# Redesigning a nanobody against plastocyanin

The target is plastocyanin from Methylobacterium: MPSRNRRLRPLLLVGTMALAGLCAAADSARATLASTTRVVLQKGRHYVPTDLFLRLGDTITLRNEDSSQTHHAFIEADRFSFDAGDQEPGTETRLVLNEPGDFVIQCGIHPKMKLTIHVQ

The starting nanobody, numbered sequentially rather than by an antibody scheme, is: EVQLLESGGGEVQPGGSLRLSCAASGFTISSSTMSWYRQAPGKQREWVSTILRKGFTFYAESVKGRFTISRDNAKNTLYLQMSSLRAEDTAVYYCATPRNKNPFTTDADEEDYWGQGTLVTVKP

Predicted complex (target, then binder):
């Protein structure tokens, strides 16, 4: 009776479930670790918003919505730095936050443009 | 003691080029933000350019594309390469540094150390 060999097949199904569980757990963990993307606008020579609370592994997308202005977002902190370079109108730049702490994103073209980010 | 000593100023024709130097002593130039400022006769001192500790560079709009800030860490010297010079670039040029706690400023009042200045004259 082939149906009595089904009990050996639960071991194979457990093995398959373990492989599927590992794949699903890896996918879920990967998705959870990269889960939140926050959009920050560079608009009217301001960051919008000007203050942002993030968790480790969150991503900021900086979007230059000024139609005629180039921006240059940067961070220079003791343990972390980021330089977007020249950000032409309509472009986006991504930044992943892998360091906890408070950081200020400035603009190398418009010195009064500041965004404070709090990473926990 | 921190000291900054500018050199390389002089007279130049419009459209000409000049390189300014700022020899630093009493600290390592690569551990500090370094800036150039200028002061035209009868004007307030204005920010020109900055190089950050990690080598990021920034320029005032009036000089962007014409001036290049750089440094030579082995010589402990800051430079300003000026090209396409214009009459409005006539000024005394100063190098300056805030103490190592200030990442970026264009406010002259936030600078802690200044050189003596070097005069650049662009002929009319």

Every structure and change in binding described here is a computed prediction, not a measurement.

## Mutant 1: Thr106Asn

Benchmarked against the starting parent sequence, the Thr106Asn mutant ranks lower for predicted binding. Thr106, in the nanobody's CDR3 loop, rests against the target's Pro111. Asparagine is more polar and lacks threonine's methyl group, so it may suit the proline ring less well here, but the mutant cannot be placed reliably enough to tell. Thr106 stays.

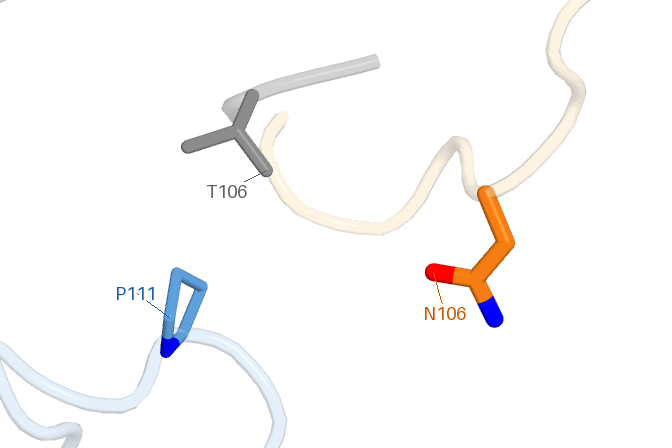
Thr106Asn beside target Pro111, with the old side chain in gray, the new one in orange and the target in blue. Only one of the repeated predictions is pictured each time, with dashes for its possible hydrogen bonds; a bond that most other predictions lack is treated as absent in the text.

## Mutant 2: Lys54Asn, Thr57Ser and Phe58Tyr

The sequence containing Lys54Asn, Thr57Ser and Phe58Tyr, all in CDR2, is predicted to bind more loosely. In the parent sequence, Lys54 lies against target Glu76 and Ser81 and makes a backbone hydrogen bond to that glutamate. Thr57 only grazes target His72, while Phe58 sits against target His72, Phe74 and Gly108.

Removing a positive charge beside an acidic residue could be costly, as could making the ring more polar. The new contacts are uncertain, no single replacement can be blamed, and none is kept.

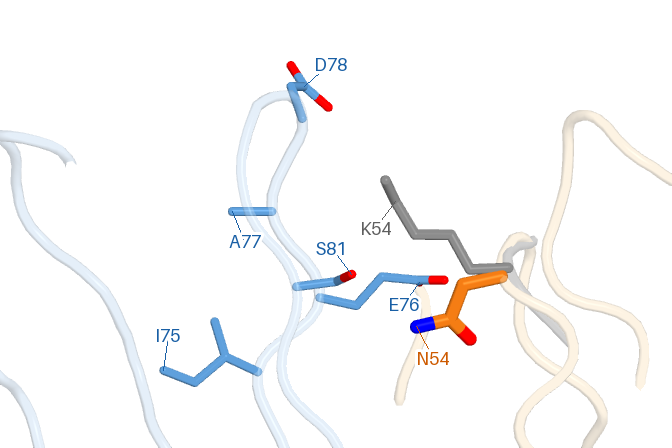
Lys54Asn with target Glu76, Ala77, Asp78 and Ser81.

## Mutant 3: Leu52Thr, Phe58Val and Tyr59Arg

Think of Leu52Thr, Phe58Val and Tyr59Arg together as a downgrade to predicted binding. Within CDR2, Leu52 leans on target Phe74 and Glu76, Phe58 also meets target Phe74, and Tyr59 just brushes target Gly108. Shorter side chains at 52 and 58 may leave the target's aromatic ring poorly covered, although no dependable model confirms this. The parent sequence stands.

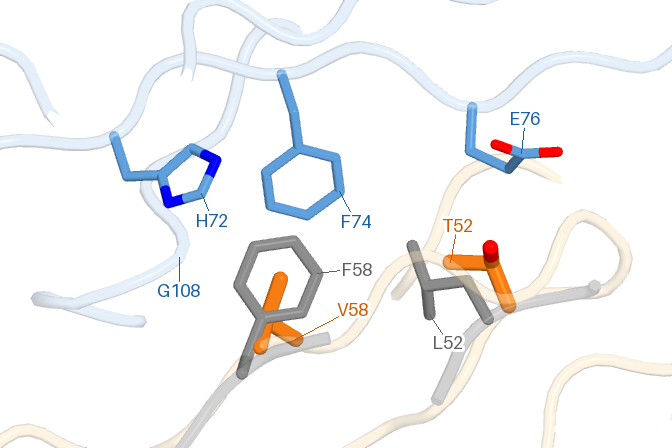
Phe58Val and Leu52Thr with target His72, Phe74, Glu76 and Gly108.

## Mutant 4: Phe58Ala

The summary for Phe58Ala is a predicted setback. With position 58 changed alone, the nanobody has no well-defined placement on the target. Alanine's methyl group probably cannot span the surface that the phenyl ring covers across target His72, Phe74 and Gly108. Phe58 is retained.

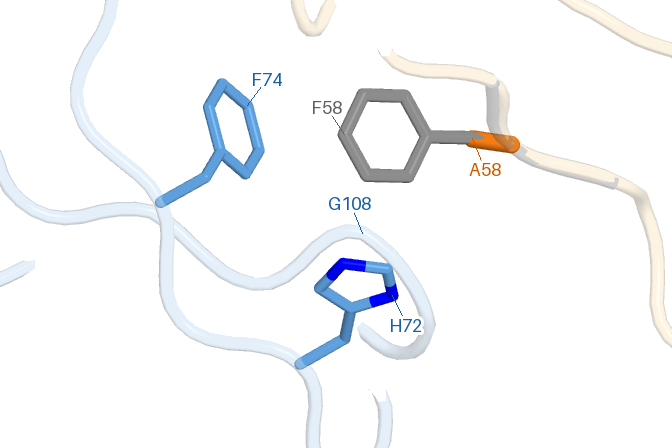
Phe58Ala with target His72, Phe74 and Gly108.

## Mutant 5: Leu52Lys, Phe56Asn and Phe104Asn

Compared with the parent sequence, the mutant carrying Leu52Lys, Phe56Asn and Phe104Asn ranks lower for predicted binding. Each original side chain touches target Phe74. Phe56, in CDR2, also lies along the target strand from Ser81 to Asp83, and Phe104, in CDR3, reaches target Pro111. Charged and polar replacements plausibly break up this hydrophobic cluster, though their own contacts are unresolved. They are discarded.

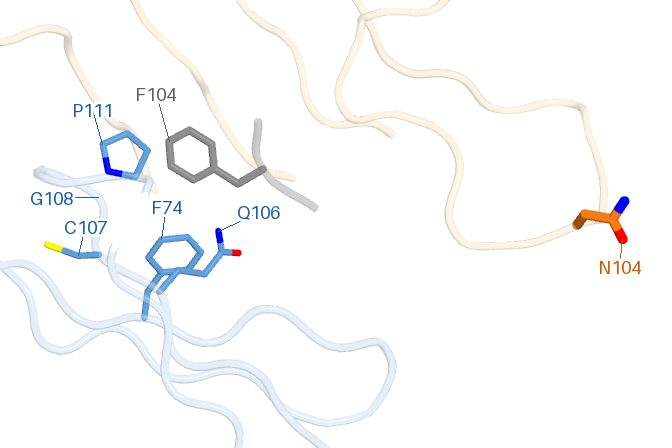
Phe104Asn with target Phe74, Gly108 and Pro111.

## Mutant 6: Phe104Tyr

The sequence containing Phe104Tyr is predicted to bind far more tightly. Tyrosine preserves the ring's packing against target Phe74 and Pro111, adds contact with target Gly108, and hydrogen-bonds to that glycine's backbone. Glycine has no side chain to shield its backbone, which makes it an accessible partner for a hydroxyl.

Elsewhere, nanobody Arg53 loses its salt bridge to target Asp78, a cost that the new contacts apparently outweigh. This mutant becomes the parent sequence.

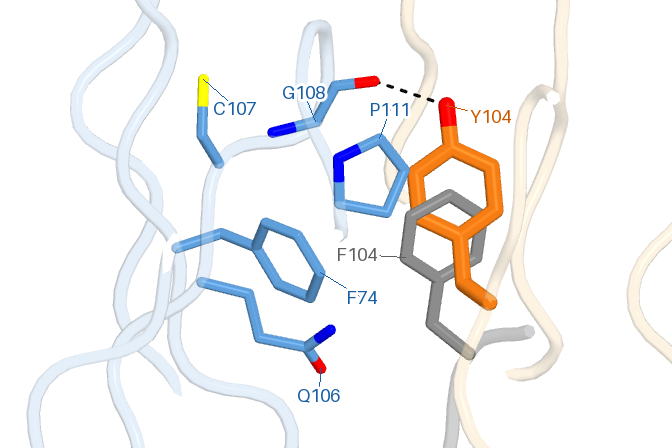
Phe104Tyr with target Phe74, Gly108 and Pro111.

## Mutant 7: Phe58Tyr

Think of Phe58Tyr as a large downgrade to predicted binding. Like position 104, Phe58 borders target Phe74 and Gly108, yet here the same added hydroxyl leaves no trustworthy model of the complex. It may lack room or a hydrogen-bonding partner. A replacement that looks conservative on paper still depends on its surroundings, and Phe58 stays.

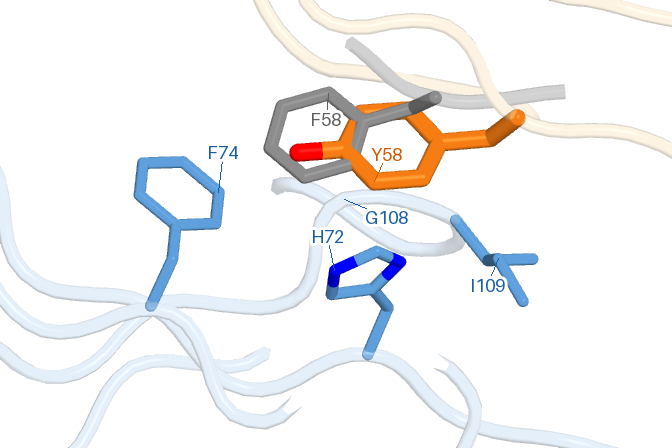
Phe58Tyr with target His72, Phe74, Gly108 and Ile109.

## Mutant 8: Lys54Arg, Phe56Tyr and Phe58Leu

In summary, Lys54Arg, Phe56Tyr and Phe58Leu amount to a major predicted setback. In the current parent sequence, Lys54 hydrogen-bonds to target Glu76, Ser81 and the backbone of Ala77, while Phe56 and Phe58 both press on target Phe74. Arginine keeps the charge, tyrosine the ring and leucine the hydrophobicity, but each alters shape. A poorer fit is plausible, though the uncertain structure cannot show where. None is carried forward.

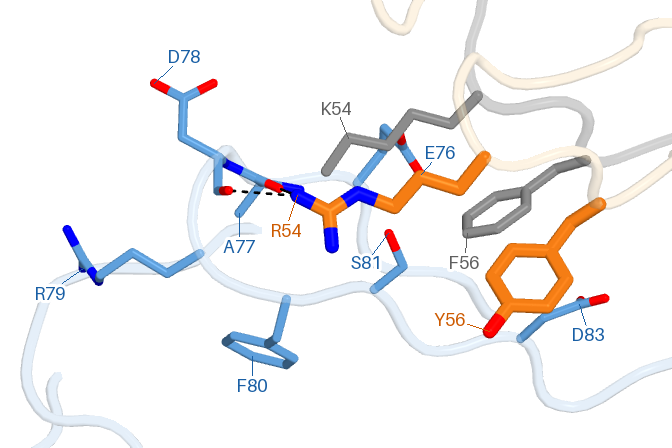
Lys54Arg and Phe56Tyr with target Glu76, Ala77, Ser81 and Asp83.

## Mutant 9: Leu52Tyr, Arg53Leu and Glu110Ser

Set against the parent sequence, the mutant with Leu52Tyr, Arg53Leu and Glu110Ser ranks far lower for predicted binding. Tyrosine may be too bulky where Leu52 meets target Phe74 and Glu76. Arg53 in CDR2 and Glu110 in CDR3 only skim target Glu76 and Lys112, respectively, but each offers a complementary charge that is now removed. These possibilities cannot be separated, and the new arrangement is unclear. The parent sequence is unchanged.

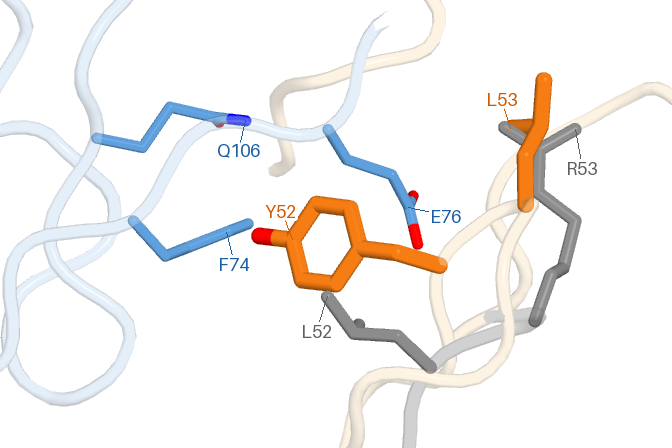
Leu52Tyr and Arg53Leu with target Phe74, Glu76 and Gln106.

## Mutant 10: Phe56Ser, Phe58Arg and Tyr59Lys

The sequence containing Phe56Ser, Phe58Arg and Tyr59Lys is expected to bind far more loosely. It gives up both CDR2 rings that meet target Phe74, along with Tyr59's glancing contact with target Ile109. No convincing complex emerges, perhaps because a small polar residue and long charged ones substitute poorly for flat nonpolar surfaces. The replacements are dropped.

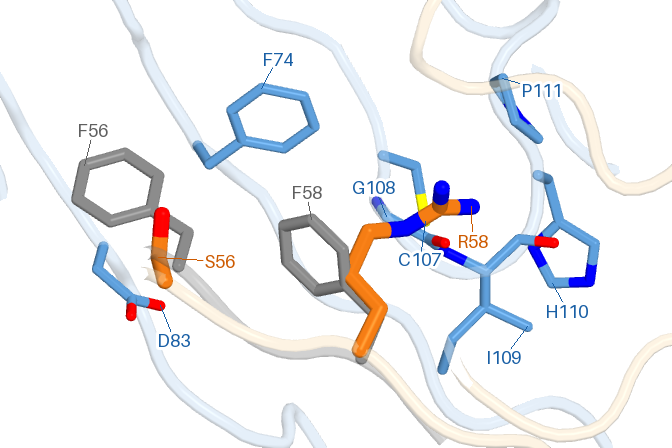
Phe58Arg and Phe56Ser with target Phe74, Asp83, Gly108 and Ile109.

## Mutant 11: Phe56Tyr

Regard Phe56Tyr as a steep downgrade to predicted binding. Phe56 nestles against target Phe74, Glu76, Ser81 and Phe82. The tyrosine's position is uncertain, but its hydroxyl might crowd that site or become buried without a partner. This replacement alone could therefore account for much of the loss in mutant 8. Phe56 remains.

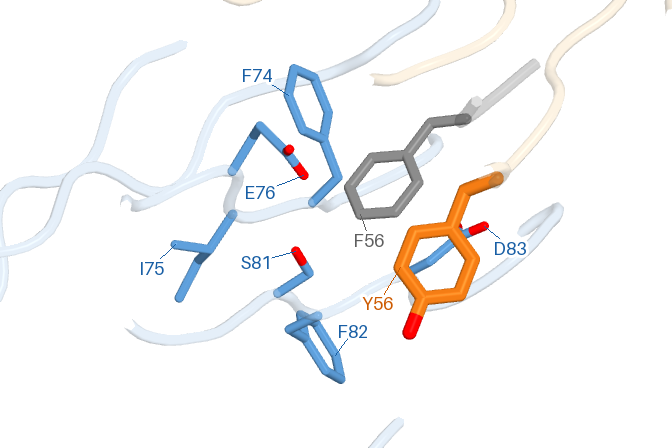
Phe56Tyr with target Phe74, Glu76, Ser81 and Phe82.

## Mutant 12: Glu110Val

The verdict on Glu110Val is a large predicted setback. Nanobody Glu110 makes only marginal contact with target Lys112, and the mutant has no reliable placement, so the contacts do not explain the size of the loss. Longer-range charge attraction or the shape of CDR3 may be involved. Glu110 is kept.

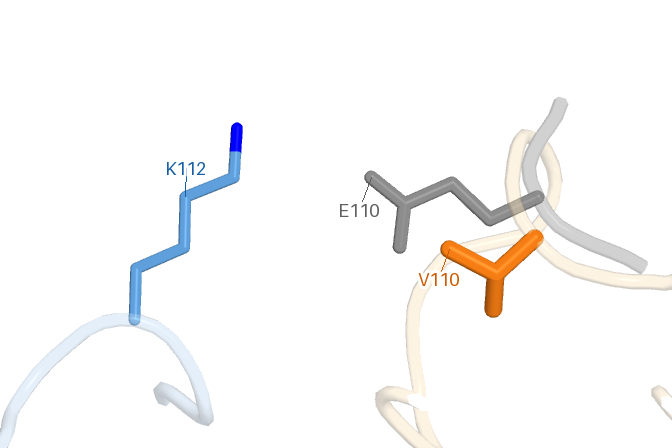
Glu110Val with target Lys112.

## Mutant 13: Pro103Ala

Benchmarked against the parent sequence, the Pro103Ala mutant ranks about equally for predicted binding. Pro103, in CDR3, scarcely reaches target Gln106 and Lys114, and alanine makes no consistent contact. Nanobody Glu110 gains a salt bridge to target Lys112, without a clear net benefit. Proline's rigid ring seems dispensable here, but the parent sequence stays as it is.

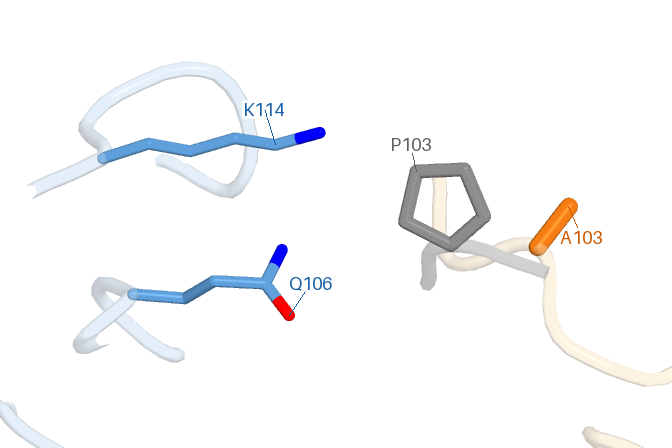
Pro103Ala with target Gln106 and Lys114.

## Mutant 14: Leu52Ser

The sequence containing Leu52Ser is predicted to bind much more tightly. Leucine only packs against target Phe74 and Glu76, whereas serine still touches the ring and hydrogen-bonds to the glutamate. A small hydroxyl-bearing residue probably suits this acidic neighbor better. Threonine offers similar chemistry in mutant 3, but the accompanying replacements there obscure its effect.

The nanobody also shifts. Its Thr50 hydrogen-bonds to the backbone of target Gly108, and its Lys54 trades the bond to target Ala77 for a salt bridge with Asp78. Less favorably, nanobody Glu61 approaches the like-charged target Asp86, and Tyr104 loses its packing on target Phe74 and its bond to Gly108. Ser52 joins Tyr104 in the parent sequence.

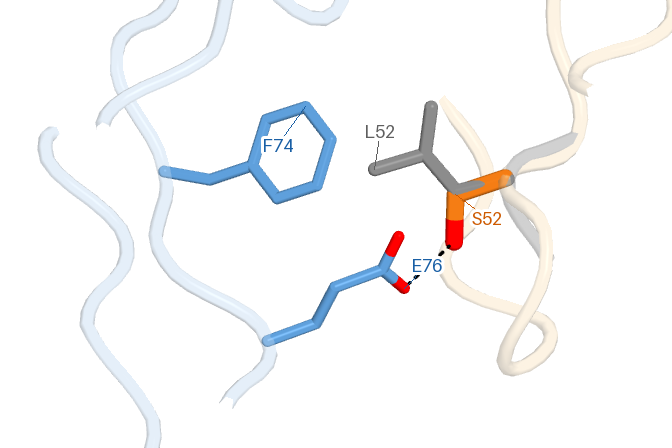
Leu52Ser with target Phe74 and Glu76.

## Mutant 15: Thr33Tyr, Pro103Leu and Thr106Asn

Think of Thr33Tyr, Pro103Leu and Thr106Asn together as an upgrade to predicted binding. In CDR1, Thr33 touches target Pro111, whereas the longer tyrosine packs against target Phe74 and hydrogen-bonds to Glu76. Position 103 has no lasting contact before or after. Thr106's backbone hydrogen bond to target Lys112 gives way to Asn106 resting on target Pro111 and bonding to the backbone of Ile109.

The nanobody moves again. Arg53 gains a salt bridge to target Glu76, Phe56 gains contact with target Phe82, and Lys54 returns from target Asp78 to Ala77. Thr50 loses its bond to target Gly108, and Ser52 leaves target Phe74.

All three replacements are kept, and none can take the credit alone. Thr106Asn, unfavorable in mutant 1, may suit this new setting or simply be outweighed by its companions.

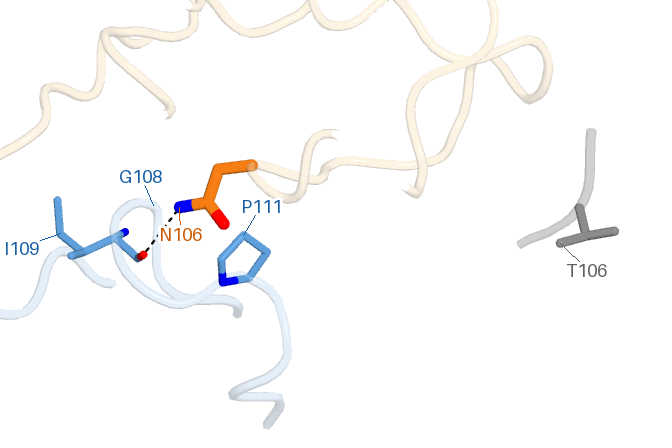
Thr106Asn with target Gly108, Ile109 and Pro111.

## The resulting design

The best design carries Thr33Tyr, Leu52Ser, Pro103Leu, Phe104Tyr and Thr106Asn: EVQLLESGGGEVQPGGSLRLSCAASGFTISSSYMSWYRQAPGKQREWVSTISRKGFTFYAESVKGRFTISRDNAKNTLYLQMSSLRAEDTAVYYCATPRNKNLYTNDADEEDYWGQGTLVTVKP

It ranks far above the start for predicted binding. In its confidently modelled interface, Tyr104 again touches target Phe74 and bonds to the Gly108 backbone.

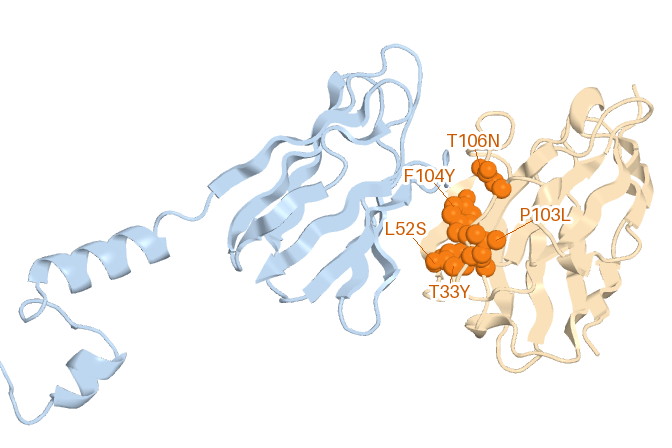
The whole final complex, with the target in pale blue, the nanobody in pale orange and side chains that differ from the start as orange spheres.

## What this target wants from a binder

The predictions favor aromatic rings around target Phe74: phenylalanine at nanobody positions 56 and 58, and tyrosine at 104, where it can bond to the target backbone. Tyr33 joins this cluster and Asn106 meets target Pro111, though both are supported only as part of a combined change.

Near target Glu76, the models favor a small hydrogen-bonding serine at 52 and retain the positive Arg53 and Lys54. Nanobody Glu110 pairs with target Lys112, while framework Lys64 pairs with target Asp86 and framework Trp47 covers target Ile109. Position 103 appears tolerant.

The predictions argue against valine at 110, against removing the rings at 56 and 58, and against adding even a hydroxyl to either of them.